Swaps in an antibody Fv against an archaeal glutaredoxin

The target, a glutaredoxin from Archaea: MYNPVTAHDTAMAEIDLYDRPDCPYSKRVRRVLDVLSVDYEETIVPSDKDDRDELESLTGQRGVPVIIDDNHPNGLSGSGDIADYIKTNYE

The starting Fv, with its heavy (HC) and light (LC) chains each numbered sequentially: VH: QVHLEESGGGLVKPGGSLRLSCVASGFTFSSSRMSWIRQAPGKGLEWLSYIRGSGSSTSNADSMKGRFTISRDNARSSLYLQVHSLRVEDTAVYYCARYLRYSGKRITSLDHWGQGTLVTVSS VL: QSALTQPPSASGTPGQRVTISCSGSSSKIFDQPIHWYQQLPGTAPKLLIYSNDKRPSGVPDRFSGSRSGTSASLAISGLRSEDEADYYCAAKNFVTLAGVFGTGTKVTVL

Structure prediction before any mutation:
């Protein structure tokens, strides 16, 4: 079952979220996205940071959460910065 | 009433080229990520390529080796796969498919598929 | 060469429970949610289970998915003749963001 995105659809780029299920910083970002009904695609990164070469190539760093959208093609890191960004640009 | 219809398949000689098309209806095409998948006769499913809803980025399976190019025209609700330097082993049914969206989240599963277009590569 | 391995076949008689395993050795693929597709003879695949254990609308509850560690499983309870099909597990490739399909399992109803 699909839920259409109702807020800022025409102004929003597609969000890719790189995270881990039990990371509390990632959980904060998922909560903000879910509350604001902002579309995202989740990609779970390996639990061992040493296995995240591809994330480092994409974003210049190995930590999560990271989002990628058309405004941040090389990623925006930090759960607080991400939450603020989503609230400002996708609300 | 989501519908995807592939076309552009057919019989082609080795070394030839084809442009496969997929016309979408019944949903907001420009918001949907899409993929091409193929299946050789009697074989399993093989993912080929992926494209974001905007078309801003794409990804291809290593087996493509630069011979296949995915693109989209959101004004025409159409997805394309340009295939070059065709080989006998490229003989397959080619499907387009869209990614599921659920509760504001895109899920990496393919919830609607076209019926496929057959490409036969033979001398 | 698939990162997701399935048994090539499984069989049962009507009413039985059949399970299909899906296993992988790569954390870059198998850490992702597992999806399942049904392909009836001569037709396009159809999404059967997504995100390990969720059923799309219209899929009977006799189909269920589960996951434990590096293994996922599709179960078909109350097997029916119309369940004779090929079944594929799938996941996202972390590197390419594309899908990877399992090797496929042909289910035969005896």
């Amino acid at each position: 079952m699909y839920n259409p995105v109702t807020a800022h659809d025409t102004a929003m780029a597609e969000i890719d979220l790189y995270d881990r299920p039990d990371c509390p910083y990632s959980k904060r970002v998922r909560r903000v996205l879910d509350v604001l009904s902002v579309d995202y695609e989740e990609t779970i990164v390996p639990s061992d940071k040493d296995d995240r070469d591809e994330l480092e190539s994409l974003t210049g760093q190995r930590g999560v959460p990271v989002i990628i959208d058309d405004n941040h093609p090389n990623g925006l890191s930090g759960s607080g910065d991400i939450a603020d960004y989503i609230k400002t640009n996708y609300e | 009433q989501v519908h995807l219809e592939e076309s552009g398949g057919g019989l082609v000689k080795p070394g030839g080229s084809l442009r496969l098309s997929c016309v979408a209806s019944g949903f907001t095409f420009s918001s949907s990520r899409m993929s091409w998948i193929r299946q050789a006769p009697g074989k399993g499913l093989e993912w080929l390529s992926y494209i974001r809803g905007s078309g801003s980025s794409t990804s291809n399976a290593d087996s493509m080796k630069g011979r296949f190019t995915i693109s989209r025209d959101n004004a025409r609700s159409s997805l394309y796969l340009q295939v070059h330097s065709l080989r006998v082993e490229d003989t397959a049914v080619y499907y387009c498919a869209r990614y599921l969206r659920y509760s504001g989240k895109r899920i990496t599963s393919l919830d609607h598929w076209g019926q496929g277009t057959l490409v036969t590569v033979s001398s | 060469q698939s990162a997701l391995t399935q048994p090539p076949s499984a069989s049962g008689t009507p009413g039985q429970r059949v399970t299909i395993s899906c296993s992988g050795s790569s954390s870059k693929i198998f850490d992702q949610p597992i999806h399942w597709y049904q392909q009836l003879p001569g037709t396009a695949p159809k999404l059967l289970i997504y995100s390990n254990d969720k059923r799309p609308s219209g899929v009977p509850d006799r189909f269920s998915g589960s996951r434990s560690g590096t293994s996922a499983s599709l179960a078909i309870s109350g097997l029916r003749s119309e369940d004779e099909a090929d079944y594929y597990c799938a996941a996202k490739n972390f590197v390419t963001l594309a899908g990877v399909f399992g090797t496929g399992t042909k289910v035969t109803v005896l």

Nothing here rests on measurement; every structure and every effect on binding is a prediction.

1. How would you characterise the effect on binding of swapping HC serine 56 to arginine and HC arginine 106 to lysine? Unfavourable: predicted binding suffers, so the starting design remains the incumbent. HC Arg56 replaces a hydrogen bond to target Asp70 with a salt bridge. HC Lys106 keeps the backbone bond to target Tyr40, but both it and HC Gly104 lose hold of target Asp39. Conserving a charge need not conserve its contacts.

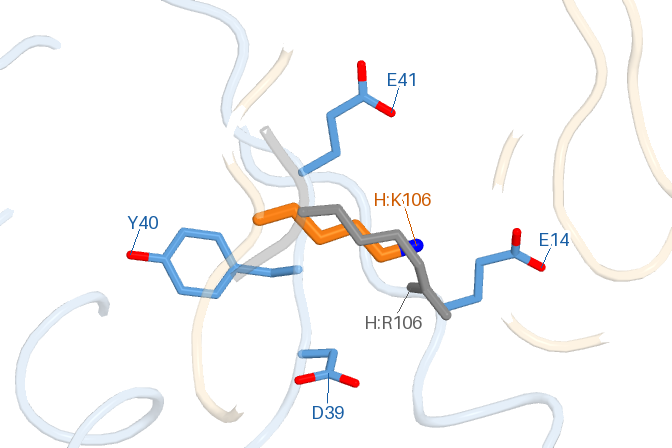
HC arginine 106 to lysine near target Asp39, Tyr40 and Glu41, with the old side chain gray, the new one orange and target residues blue. These views use one predicted model apiece and draw its polar contacts as dashes; only those that persist from model to model count as bonds in the text.

2. Does binding get worse or better with HC arginine 52 to alanine and HC serine 103 to lysine? Far worse, the prediction says. HC Ala52 still touches target Glu14 but cannot form arginine's salt bridges to target Asp16 and Asp70, and the antibody shifts. HC position 103 makes no lasting contact either way, so the missing arginine is the likelier cause.

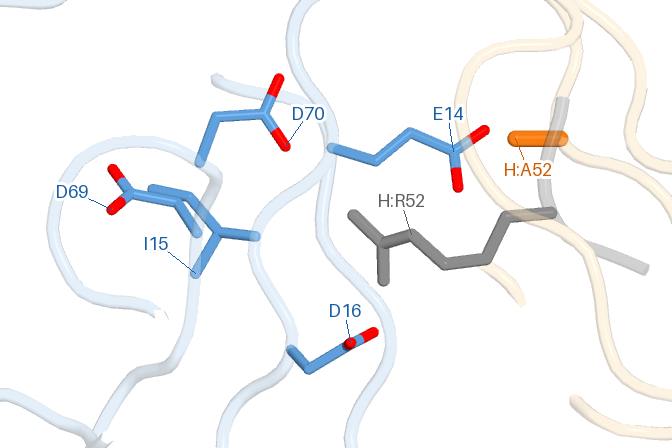
HC arginine 52 to alanine, with target Glu14, Asp16 and Asp70.

3. With HC arginine 106 swapped to glycine and LC lysine 92 to histidine, would the binder hold on more firmly? No, it is predicted to hold far less firmly. The incumbent pairs HC Arg106 with target Asp39 and LC Lys92 with target Glu41. Glycine has no side chain and histidine is mostly uncharged, so both pairings probably disappear, though the mutant cannot be placed reliably enough to tell.

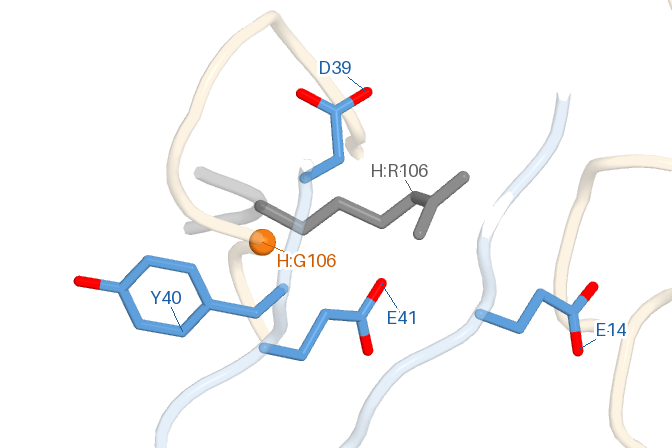
HC arginine 106 to glycine, with target Asp39, Tyr40 and Glu41.

4. What is the effect of HC tyrosine 50 to glutamine together with HC leucine 100 to tryptophan? Unfavourable: computed binding weakens. HC Gln50 drops tyrosine's hydrogen bond to target Glu41, while HC Trp100, like the leucine, has no steady partner. The antibody settles differently, and HC Gly104 loses its backbone bond to target Asp39. Either the shorter glutamine or the bulkier tryptophan could be responsible.

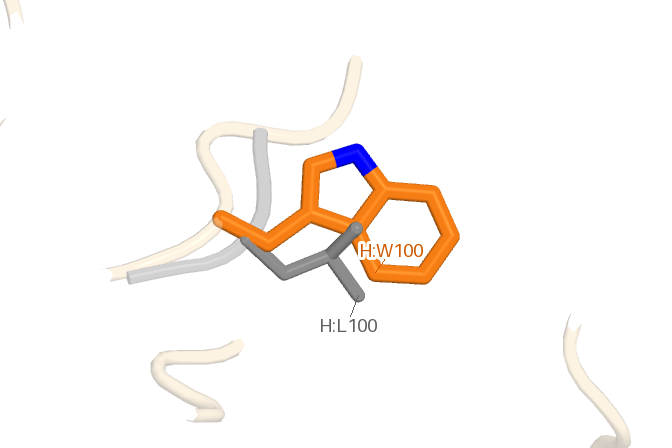
HC leucine 100 to tryptophan, with the old binder laid onto the new pose and no target residue close enough to draw.

5. Can you tell whether binding gets worse or better with HC tyrosine 99 to arginine and HC glycine 104 to asparagine? Better, as modelled, and this mutant becomes the incumbent. HC Arg99 forms a salt bridge with target Glu41, where tyrosine had no steady contact. HC Asn104 keeps the backbone bond to target Tyr40 and gives up that to Asp39, but now hydrogen-bonds to target Asp34 and the backbones of Leu33 and Val38. A cation beside an acid and an amide beside exposed backbone are both plausible contributors.

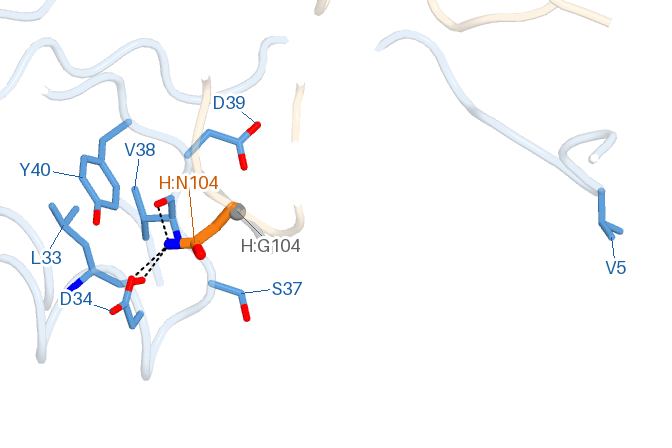
HC glycine 104 to asparagine, with target Leu33, Asp34, Val38 and Tyr40.

6. Would HC glycine 53 to leucine and HC arginine 106 to tryptophan give a firmer hold? No, the predicted hold is about as firm as before, and neither swap is kept. HC Leu53 rests against target Met12 and Glu14. HC Trp106 loses the salt bridge to target Asp39 but lies across Glu14, Asp39, Tyr40 and Glu41, keeping the backbone bond to Tyr40. Added surface contact may offset the lost charge.

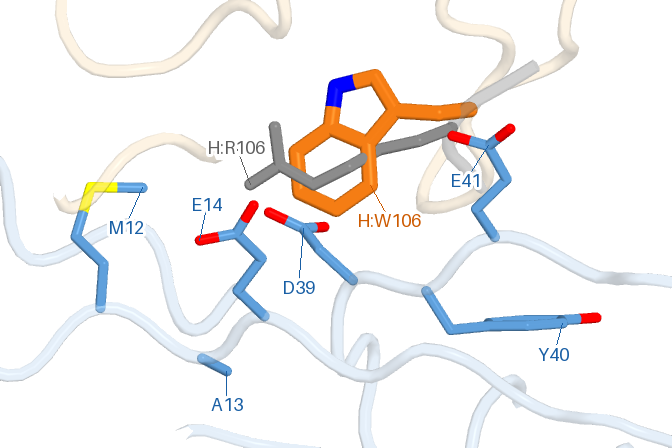
HC arginine 106 to tryptophan, with target Glu14, Asp39, Tyr40 and Glu41.

7. How does binding respond to HC serine 31 to asparagine and LC lysine 92 to arginine? Very unfavourably: predicted binding falls sharply. HC position 31 has no steady contact before or after. LC Arg92 retains the salt bridge to target Glu41 and the hydrogen bond to Thr43, but loses lysine's close fit against them and its bond to the target Glu42 backbone. Arginine's broader tip may suit this spot poorly, though these modest changes hardly explain so large a drop.

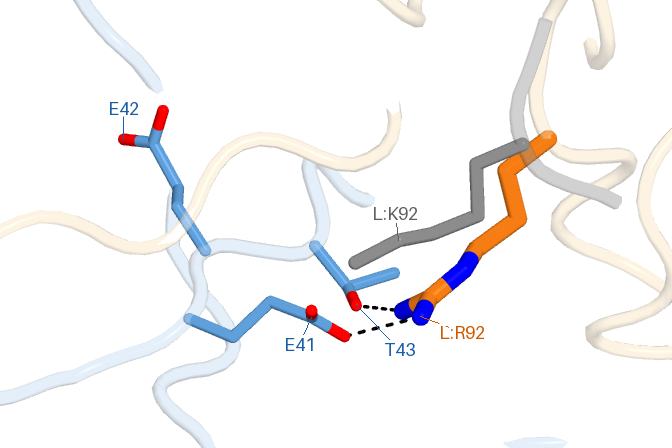
LC lysine 92 to arginine, with target Glu41, Glu42 and Thr43.

8. Is binding worse or better with HC arginine 101 to lysine and LC phenylalanine 94 to histidine? Neither, by prediction, so the incumbent stays. HC Lys101 preserves the salt bridge to target Asp39. LC His94 gives up phenylalanine's contacts with target Tyr18, Thr43 and Val45 but hydrogen-bonds to target Glu54, possibly an even trade of nonpolar contact for polar.

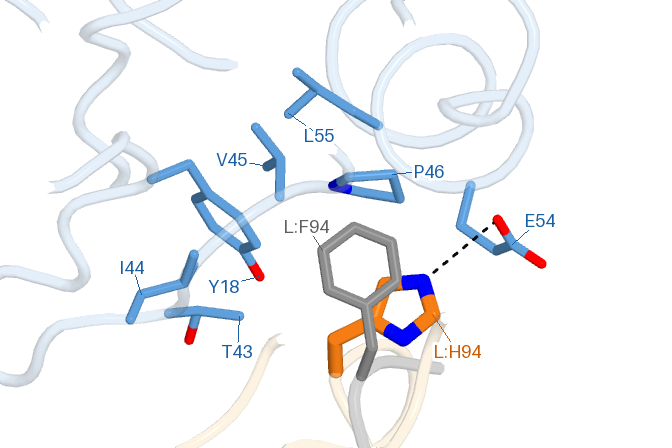
LC phenylalanine 94 to histidine, with target Tyr18, Thr43, Val45 and Glu54.

9. If the swaps are LC glutamine 32 to phenylalanine and LC phenylalanine 94 to valine, does the binder grip more firmly? No, it is expected to grip far less firmly. No dependable structure emerges, leaving only the old contacts to reason from. Phenylalanine cannot reproduce the hydrogen bond from LC Gln32 to the target Ile44 backbone, and valine is probably too short to span target Tyr18, Thr43, Val45 and Glu54.

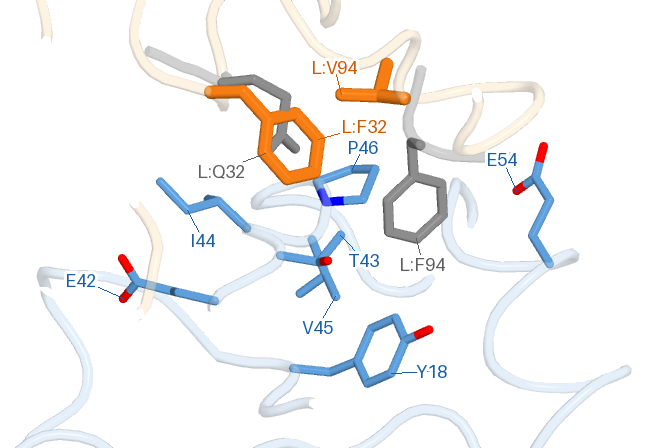
LC glutamine 32 to phenylalanine and phenylalanine 94 to valine, laid onto the earlier pose beside target Tyr18, Thr43, Ile44 and Glu54.

10. How would you describe the effect of HC serine 30 to aspartate and HC arginine 33 to glycine? Unfavourable: modelled binding suffers. HC Arg33 forms salt bridges with target Glu14, Asp16 and Glu41, and glycine removes them all. HC Ser54 also loses its bond to target Glu14. HC Asp30 finds no steady partner, although its negative charge may be unwelcome near so acidic a surface.

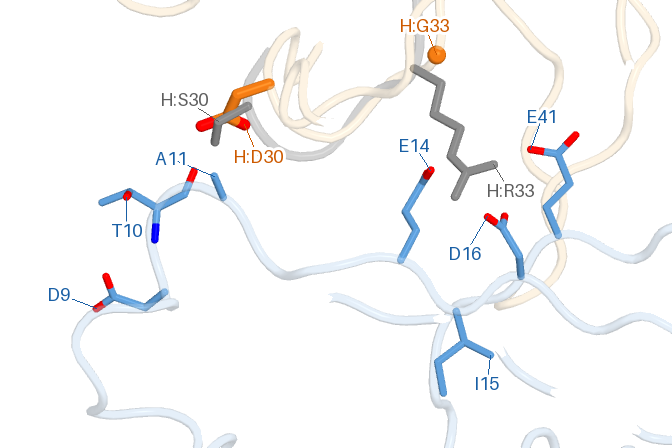
HC serine 30 to aspartate and arginine 33 to glycine, with target Glu14, Asp16 and Glu41.

11. Do HC serine 30 to threonine and HC arginine 106 to tyrosine make binding worse or better? Neither, as computed, and the incumbent stands. HC Thr30 only grazes target Glu14. HC Tyr106 lies against target Asp39, Tyr40 and Glu41 and keeps the backbone bond to Tyr40. As in mutant 6, an aromatic ring seems able to stand in for arginine here without a salt bridge.

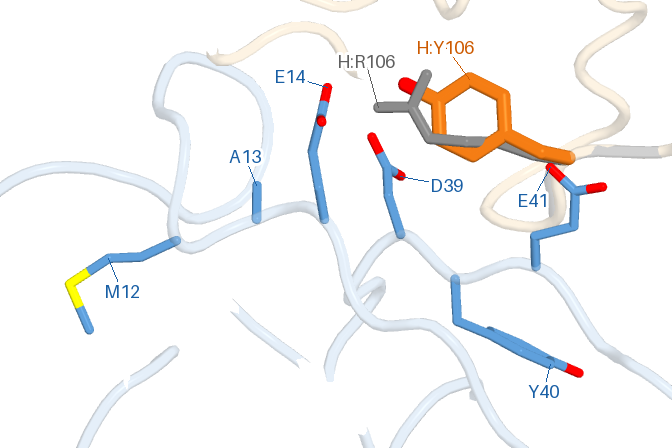
HC arginine 106 to tyrosine, with target Asp39, Tyr40 and Glu41.

12. Would the binder hold more tightly with LC phenylalanine 94 to tryptophan and LC valine 95 to histidine? No, less tightly, according to the prediction. LC Trp94 leaves target Tyr18 and reaches Pro46 and Arg52, while LC His95 touches target Glu54 as valine did. Nearby, LC Lys28 loses its salt bridge to target Glu54 and its bond to the Asp51 backbone. The larger rings may disturb this neighbour.

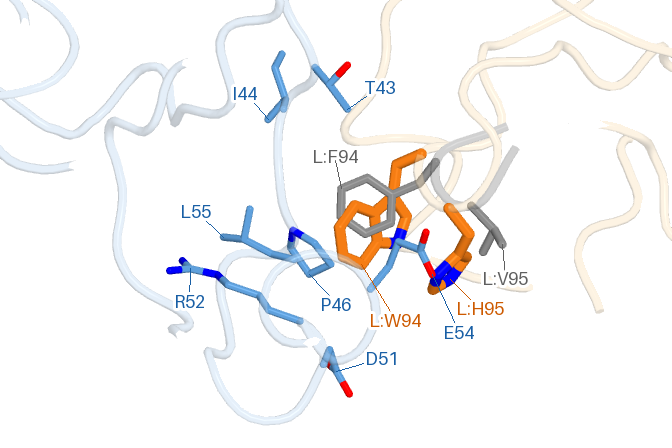
LC phenylalanine 94 to tryptophan and valine 95 to histidine, with target Pro46, Asp51, Arg52 and Glu54.

13. What effect do HC arginine 106 to tryptophan and LC aspartate 31 to tyrosine have? A favourable one: predicted binding improves, giving a new incumbent. HC Trp106 sits against target Tyr40 and Glu41 with its backbone bond intact. LC Tyr31 exchanges a salt bridge to target Arg20 for contact with target Pro46, and proline rings often pair well with aromatics. The tie in mutant 6, which also carries HC Trp106, hints that the tyrosine matters, but neither swap is tested alone.

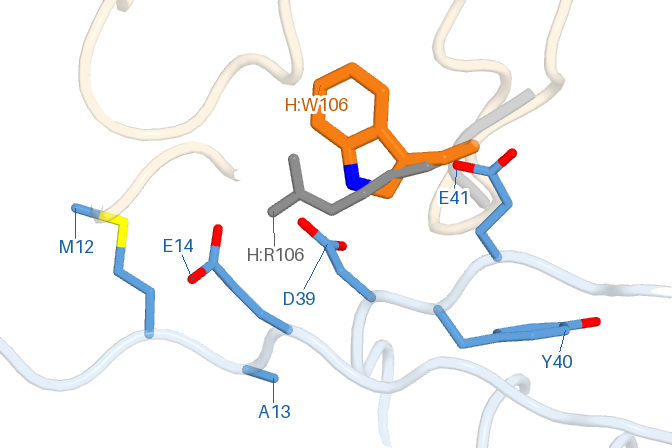
HC arginine 106 to tryptophan, with target Glu14, Asp39, Tyr40 and Glu41.

14. Can you say whether HC arginine 52 to lysine and HC glycine 53 to leucine weaken or strengthen binding? Neither is predicted, so the incumbent remains. HC Lys52 keeps the salt bridge to target Asp16 but not to Asp70, and HC Leu53 again meets target Met12 and Glu14. Set beside the alanine of mutant 2, this suggests that positive charge at HC position 52 is useful, though the leucine could be masking a cost.

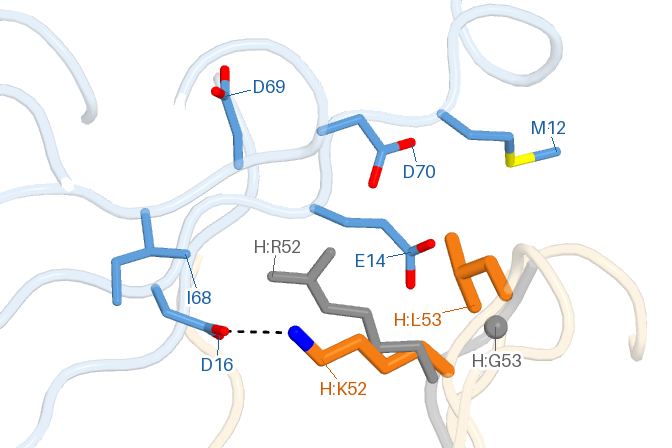
HC arginine 52 to lysine and glycine 53 to leucine, with target Met12, Glu14, Asp16 and Asp70.

15. Given HC arginine 33 to tryptophan and LC lysine 92 to phenylalanine, would the hold be firmer? No, the computed hold is far weaker. In the incumbent, HC Arg33 pairs with target Asp16 and Glu41, and LC Lys92 also pairs with that glutamate. Bulky neutral rings would presumably leave these acids short of partners, but the mutant's placement is too uncertain to show new contacts.

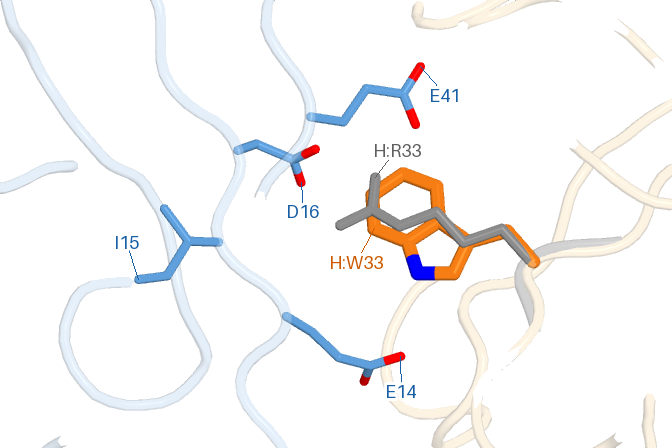
HC arginine 33 to tryptophan, laid onto the earlier pose beside target Glu14, Asp16 and Glu41.

16. How would you characterise HC arginine 33 to serine combined with LC leucine 97 to tyrosine? Unfavourable: binding is expected to suffer. HC Ser33 hydrogen-bonds to target Glu14 but forfeits the salt bridges to Asp16 and Glu41, and LC Tyr97 loses leucine's faint contacts. HC Arg99 picks up target Glu14 and Asp16, while HC Asn104 lets go of target Leu33 and Asp34. The rearranged bonds apparently fail to cover the losses.

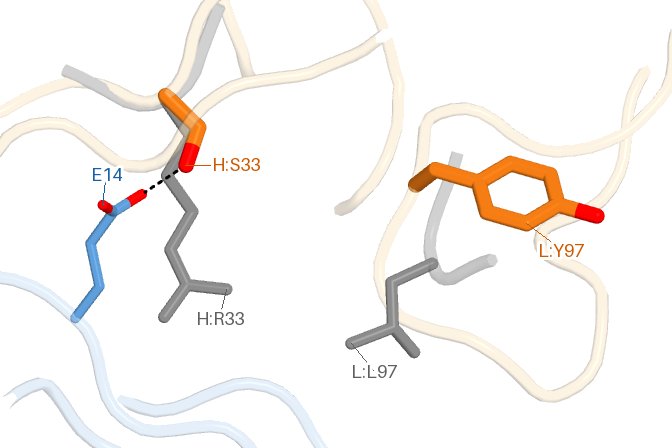
HC arginine 33 to serine and LC leucine 97 to tyrosine, with target Glu14 and the old binder laid onto the new pose.

17. Does binding get worse or better with HC threonine 108 to serine and LC phenylalanine 94 to methionine? Better, by prediction, and this mutant becomes the incumbent. HC Ser108 loses threonine's hydrogen bond to target Glu41. LC Met94 nestles against target Tyr18, Thr43, Glu54 and Leu55 but no longer Val45, while HC Arg33 gains a bond to the target Ile15 backbone. Flexible methionine may fit more comfortably, but the contacts do not clearly explain the gain.

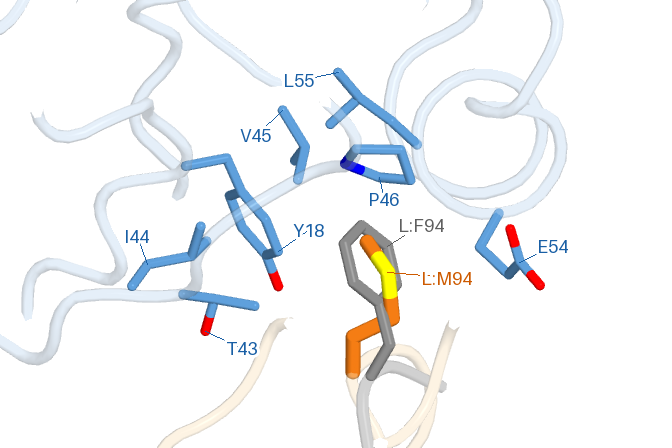
LC phenylalanine 94 to methionine, with target Tyr18, Thr43, Glu54 and Leu55.

The best design overall is mutant 17, predicted to bind far better than the start. It carries HC tyrosine 99 to arginine, glycine 104 to asparagine, arginine 106 to tryptophan and threonine 108 to serine, along with LC aspartate 31 to tyrosine and phenylalanine 94 to methionine.

Its sequence: VH: QVHLEESGGGLVKPGGSLRLSCVASGFTFSSSRMSWIRQAPGKGLEWLSYIRGSGSSTSNADSMKGRFTISRDNARSSLYLQVHSLRVEDTAVYYCARRLRYSNKWISSLDHWGQGTLVTVSS VL: QSALTQPPSASGTPGQRVTISCSGSSSKIFYQPIHWYQQLPGTAPKLLIYSNDKRPSGVPDRFSGSRSGTSASLAISGLRSEDEADYYCAAKNMVTLAGVFGTGTKVTVL

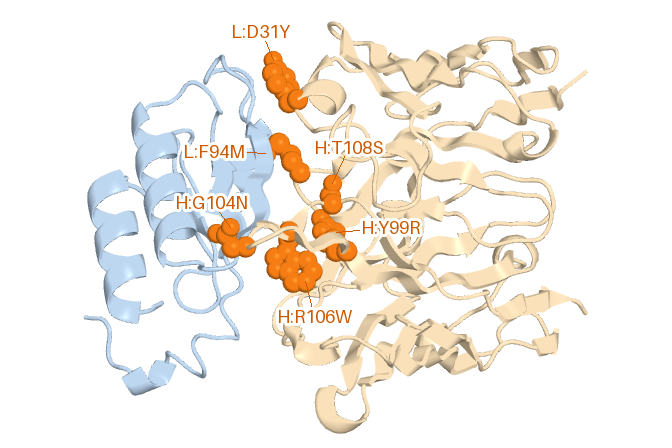
The whole final complex, with the target pale blue, the binder pale orange and the side chains that differ from the start as orange spheres.

The predictions favour a binder that meets this target's acidic strands with well-placed positive charge. HC Arg33, HC Arg99 and LC Lys92 converge on target Glu41, while HC Arg33 and Arg52 share target Asp16. Lysine appears tolerable at HC positions 52 and 101, whereas LC position 92 seems to need lysine specifically.

Around that core, they favour backbone bonds from HC positions 104 and 106 to target Tyr40, with an amide at the former reaching target Asp34 and room for an aromatic ring at the latter. They also favour LC Tyr31 against target Pro46 and a flexible, nonpolar LC Met94 beside target Tyr18 and Leu55. Since all swaps come in pairs, these individual preferences remain inferences.

The predictions argue against removing the charge at HC position 33 or 52, replacing LC Lys92, cutting HC position 106 to glycine, or enlarging LC positions 94 and 95 together. HC Tyr50 and LC Gln32 are also safer retained, as is the pairing of LC Lys28 with target Glu54.